The target was a TfoX/Sxy family protein from Alphaproteobacteria. Its site was a largely helical surface, with small nonpolar side chains set among acidic ones.

Target sequence: MSLQLARAQAEEIAERIAGLGPVAVTRFFSGAGLVLEGVQFAFVIAGSLYLKVDDETRPQFEAAGAAPFSYSGPKKQVVVTSYYETPASVLEEDDTLTAWAADAFGAARRTQAKKPKRARKPKAAKSS

Starting nanobody, numbered sequentially along its 124 residues: EVQLVESGGGLVQPGGSLRLSCAASGRIEGFYAGGWYRQAPGKGRELVAGIYKGAPGPGYADSVKGRFTISRDNAKNTLYLQMNSLRPEDTAVYYCAFRRLVRRGGRVYVYDYWGQGTLVTVSS

The predicted pose of the binder on its target:
Amino acid sequence: MSLQLARAQAEEIAERIAGLGPVAVTRFFSGAGLVLEGVQFAFVIAGSLYLKVDDETRPQFEAAGAAPFSYSGPKKQVVVTSYYETPASVLEEDDTLTAWAADAFGAARRTQAKKPKRARKPKAAKSS
Amino acid sequence: EVQLVESGGGLVQPGGSLRLSCAASGRIEGFYAGGWYRQAPGKGRELVAGIYKGAPGPGYADSVKGRFTISRDNAKNTLYLQMNSLRPEDTAVYYCAFRRLVRRGGRVYVYDYWGQGTLVTVSS
């Protein structure tokens, strides 16, 4: 039931921001992920949309008073500083939401590009 | 087409202040983000401060919080950066930038507009 709701919410978001390109909706933990060009840049969990954040975009979210995604771990709260809740003011208008989603996609791509600066040719699991 | 011209840079002693201006030739309505970036010698360009559609106030890099203030005057198409309590590590070329989102035929295009930069040197 709640998983179906998260998927439906993510599909609505994907339609609203379809101008970015073909956004795919995937399963992600107890919710749904949003993927563009093979890169996840957002997810929906428990009725909230979370957008990918890096050092370049974090001030944008903090300026809006948005909080990072968090959940209860075995002994303490776990805070995921690479994803922030989307402000209500952003969700209210498709163009604003699309702009913030574009920034999230940019943050996701930059984060992916920072992995191995001098890529070792043979990785343990891969030949190509 | 929008052109951006920064001004207000210069040489200043530690603890001093400068005010940077970024004048835009053209309409800046419809931009969803405007901000200041800086690049020190041998380093990458980093965000300093930004104003964002959908956020009630500006955002700042941690290194400048409490010392720098960004503001915008829409009537003059101008973005400002008030820099107080300057330190030698603030020495950099400062760039203003605006981001526009354009929707055409169901697709979204993001355009970045950059100024040519203004040098700030903080040294005794």

All structures and changes in binding were predicted, not measured. Each design was made from the best one so far, called the parent.

## Design 1

The Tyr52Asp+Pro56Met variant was expected to bind far more weakly than the parent. In the binder's CDR2, Tyr52 had rested against target Gln60, and Pro56 against target Ala64. The variant could not be placed reliably. Aspartate may suit this acidic surface poorly, but the two effects were not separated.

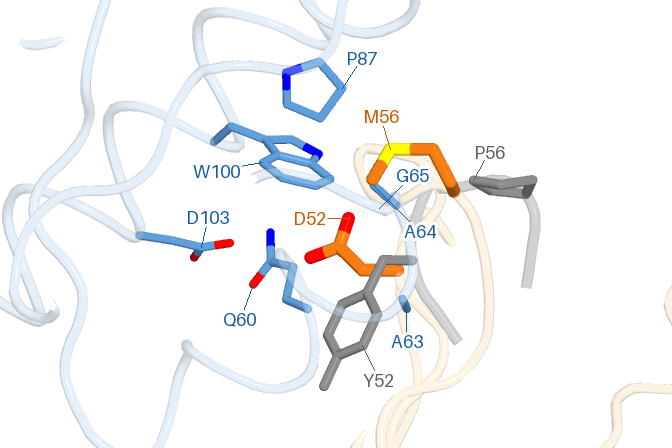
Tyr52Asp+Pro56Met overlaid on the parent's pose near target Gln60 and Ala64, with old side chains gray, new ones orange and target residues blue. These views use one predicted model apiece and draw its polar contacts as dashes; only those that persist from model to model count as bonds in the text.

## Design 2

For Tyr52Gln+Gly54Asn+Ala55Tyr, the prediction was much weaker binding than the parent's. Near Tyr52, binder Gly54 had made a backbone hydrogen bond to target Ser89, and Ala55 had nestled against target Ala63 and Ala64. No dependable pose emerged, perhaps because larger residues crowded this close-fitting loop.

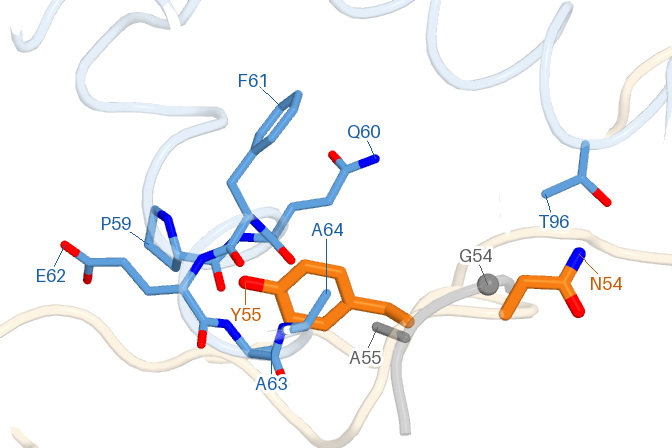
Ala55Tyr+Gly54Asn overlaid on the parent's pose near target Gln60, Ala63 and Ala64.

## Design 3

Against the target, Tyr32Asn+Tyr52Asp was predicted to perform far worse than the parent. Binder Tyr32, in CDR1, had lain against target Ala99 and Asp103 and hydrogen-bonded to the latter. The new pose was uncertain, but short polar side chains probably could not replace both rings.

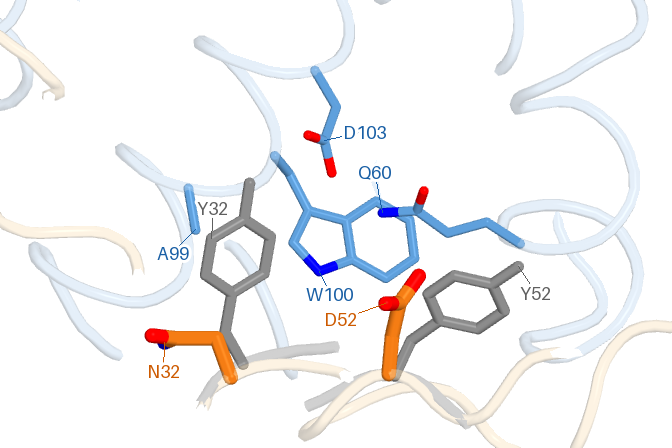
Tyr32Asn+Tyr52Asp overlaid on the parent's pose near target Gln60, Ala99 and Asp103.

## Design 4

Built from the same parent, Gly54Glu+Ala55Asn was computed to be much the weaker binder. It found no reliable pose despite keeping Tyr52. This suggested that the loop's approach to target Ser89, Ala63 and Ala64 needed a small residue at one or both positions.

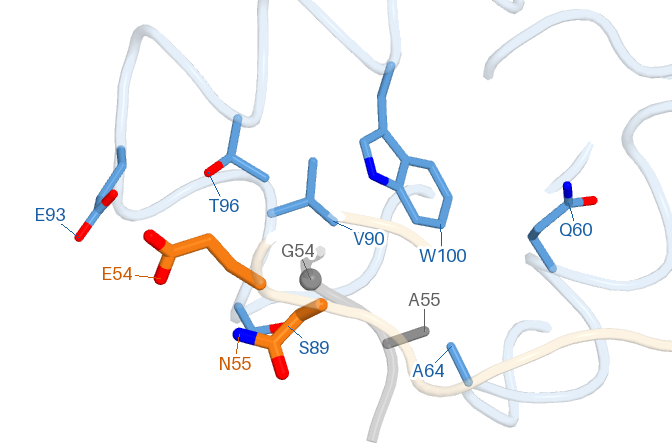
Gly54Glu+Ala55Asn near target Ala64, Ser89 and Glu93.

## Design 5

The Arg100Ala+Arg104Ile variant was expected to bind more strongly than the parent, and replaced it. Neither CDR3 position held a consistent target contact before or after, so contacts did not explain the gain. Removing the arginines may have eased repulsion within the positively charged loop.

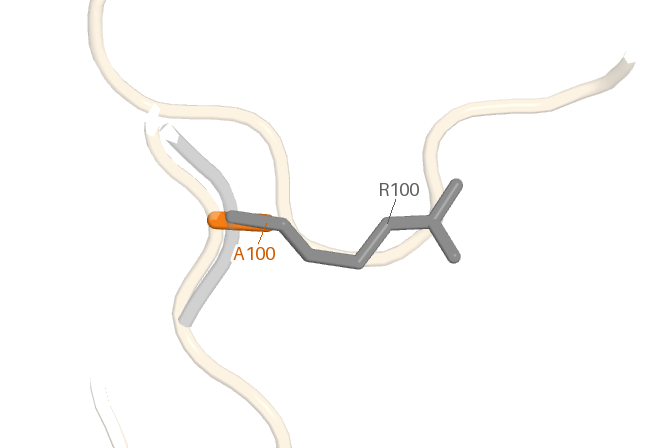
Arg100Ala, with no target residue close enough to draw.

## Design 6

For Pro58Gly+Val108Ser, predicted binding improved, and both changes were carried forward. Binder position 58, in CDR2, still only grazed target Ala63. In CDR3, Ser108 kept valine's backbone hydrogen bond and packing with target Gly19, but lost Leu20.

Elsewhere, binder Lys53 gained a salt bridge to target Glu93, and Gly57 a backbone hydrogen bond to target Ala63. Binder Tyr37 left target Glu56, and Arg103 lost its bridge to target Asp95. Glycine may have let CDR2 settle differently, though it was not tested alone.

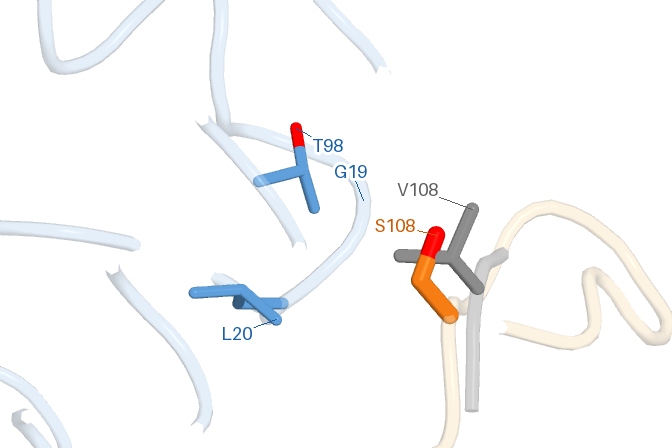
Val108Ser beside target Gly19, Leu20 and Thr98.

## Design 7

Tyr32Arg+Gly59Ala+Tyr113Lys performed far worse than the parent in the prediction. Binder Gly59 had brushed target Pro59 and Ala63, while Tyr113 in CDR3 had no regular partner. Arginine at 32 might have paired with target Asp103 in place of tyrosine's hydrogen bond, yet no trustworthy pose appeared.

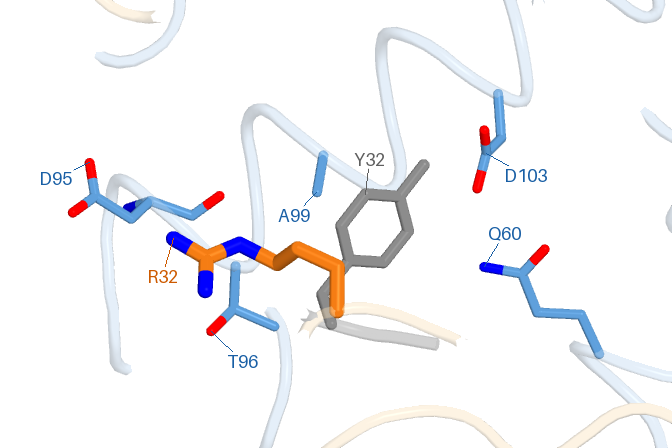
Tyr32Arg overlaid on the parent's pose near target Ala99 and Asp103.

## Design 8

Ile28Leu+Ser108Val was modelled as about as strong a binder as its parent, which was retained. Binder position 28, in CDR1, had no lasting contact either way. Valine added packing against target Leu20 and Thr98. Binder Arg99 and Arg103 gained salt bridges to target Glu56 and Asp95, respectively, and Arg107 hydrogen-bonded to the backbone of target Gly19. These extra contacts brought no clear advantage.

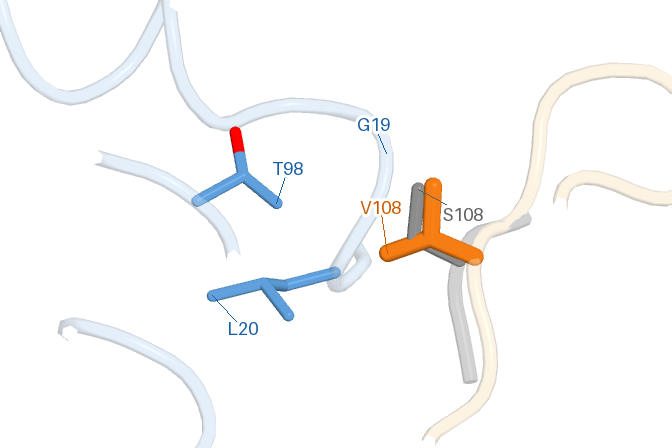
Ser108Val beside target Gly19, Leu20 and Thr98.

## Design 9

The Tyr52His+Arg99Tyr variant was expected to show far weaker binding than the parent. It shrank the ring facing target Gln60 and removed the CDR3 charge that had formed a salt bridge with target Asp103. Either loss could have mattered, and the new pose remained unresolved.

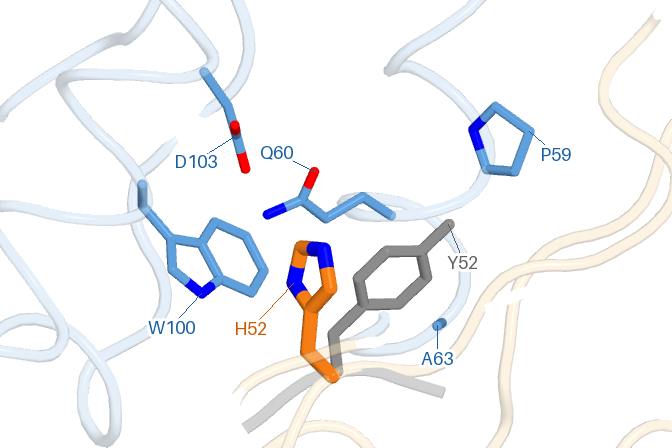
Tyr52His overlaid on the parent's pose near target Gln60 and Trp100.

## Design 10

For Lys53Tyr+Arg99Asn, computed binding fell far below the parent's. Binder Lys53 had paired with target Glu93 and made a backbone hydrogen bond to Trp100, while binder Arg99 had paired with target Asp103. The variant lacked a convincing placement, plausibly because neutral replacements no longer complemented these acids.

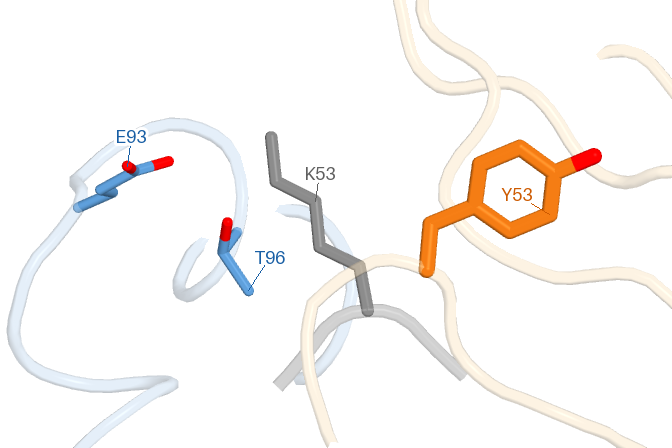
Lys53Tyr overlaid on the parent's pose near target Glu93 and Thr96.

## Design 11

Against the target, Tyr52Thr+Tyr111His was predicted to fare much worse than the parent. Binder Thr52 hydrogen-bonded to target Gln60 and touched both it and Trp100, while position 111 in CDR3 remained without a stable contact. However, binder Lys53 lost target Glu93, and binder Ala55 and Gly57 lost their contacts with target Ala63. Tyrosine may therefore have helped position the surrounding loop.

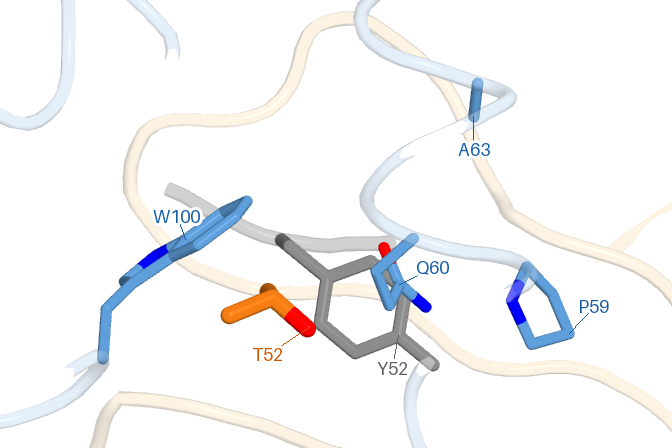
Tyr52Thr beside target Gln60, Ala63 and Trp100.

## Design 12

Made from the same parent, Gly58Ala+Val110Phe was by far the weaker predicted binder. Binder position 58 still skimmed target Ala63. In CDR3, Val110 had scarcely reached target Ala102 and Asp103, whereas phenylalanine pressed against both and Ala99. The contacts did not account for the loss, though crowding or reduced loop freedom was possible.

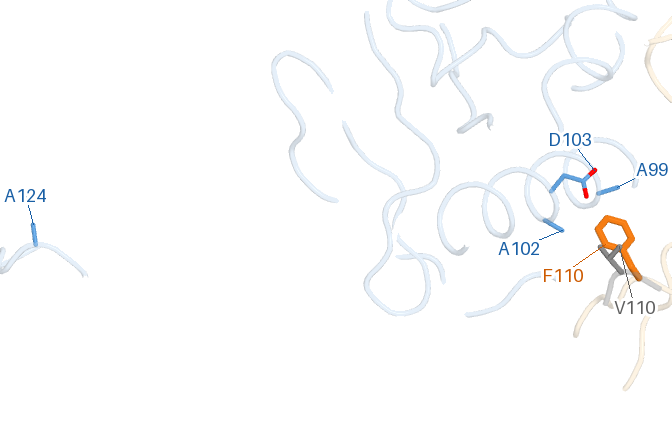
Val110Phe beside target Ala99, Ala102 and Asp103.

## Design 13

The Gly34Met+Ser108Val+Asp112Glu variant was expected to bind more strongly, and became the parent. Binder positions 34 in CDR1 and 112 in CDR3 made no persistent target contact before or after. Val108 kept its hold on target Gly19 and added Thr98. Binder Arg103 regained target Asp95, while the Lys53 salt bridge and Gly57 hydrogen bond disappeared. Since valine had brought no clear gain in design 8, the other changes may have helped indirectly, perhaps by supporting the loops.

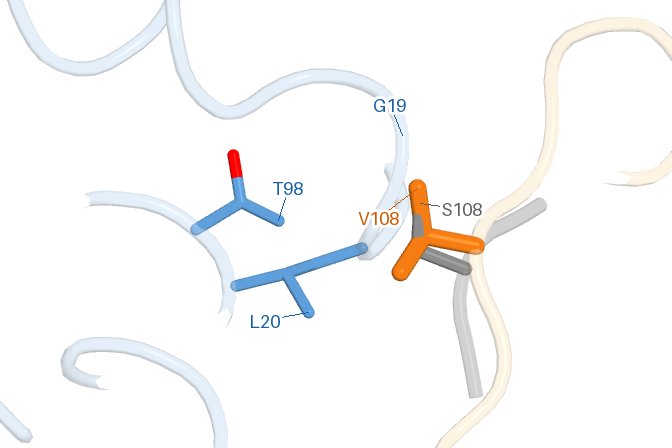
Ser108Val near target Gly19, Leu20 and Thr98.

## Design 14

For Tyr32Ile+Leu101Ser, predicted binding was greatly weakened relative to the parent. Binder Ile32 still met target Ala99 but lost both the packing and the hydrogen bond with Asp103. In CDR3, Leu101 had covered target Asp95, Thr98 and Ala99, and serine held none of them. Both changes probably loosened the grip on this helix.

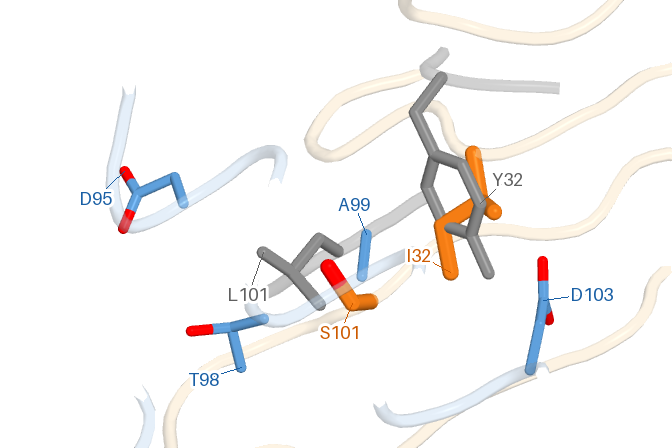
Tyr32Ile+Leu101Ser beside target Asp95, Thr98, Ala99 and Asp103.

## Design 15

Tyr52Glu+Tyr109Gln+Tyr111His was computed to perform far worse than the parent. Binder Glu52 met target Trp100 instead of Gln60 and lay near target Asp103, where like charges probably repelled. In CDR3, position 109 lost its faint contact with target Lys126 and Ser128, and 111 still lacked a partner. The pose shifted, separating binder Ala55, Pro56 and Arg103 from target Ala63, Ala64 and Asp95, respectively.

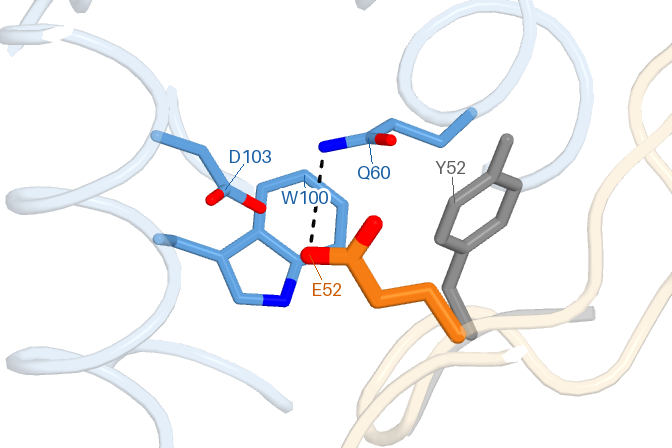
Tyr52Glu beside target Gln60, Trp100 and Asp103.

## What the predictions favored

Design 13 was the best overall, with far better predicted binding than the start. It carried Gly34Met+Pro58Gly+Arg100Ala+Arg104Ile+Asp112Glu, with position 108 restored to valine.

Final sequence: EVQLVESGGGLVQPGGSLRLSCAASGRIEGFYAMGWYRQAPGKGRELVAGIYKGAPGGGYADSVKGRFTISRDNAKNTLYLQMNSLRPEDTAVYYCAFRALVRIGGRVYVYEYWGQGTLVTVSS

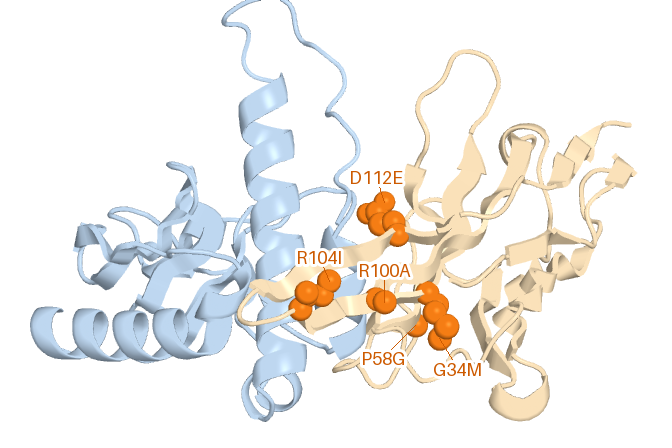
The final complex, with the target pale blue, the binder pale orange and side chains differing from the start as orange spheres.

The predictions favored keeping the central contacts and varying the residues around them, although no change was tested alone. On the binder, that meant tyrosine at 32 and a positive arginine at 99 for target Asp103, nonpolar leucine at 101 against the same helix, and arginine at 103 near target Asp95. In CDR2 they favored tyrosine at 52 against target Gln60, lysine at 53, and compact residues at 54 to 56. Position 108 bonded to target Gly19 through its backbone and accepted valine or serine.

They disfavored designs that replaced Tyr32 or Tyr52, neutralized Arg99, shortened Leu101, brought acidic side chains to 52 or 54, or added bulk at 55 or 110.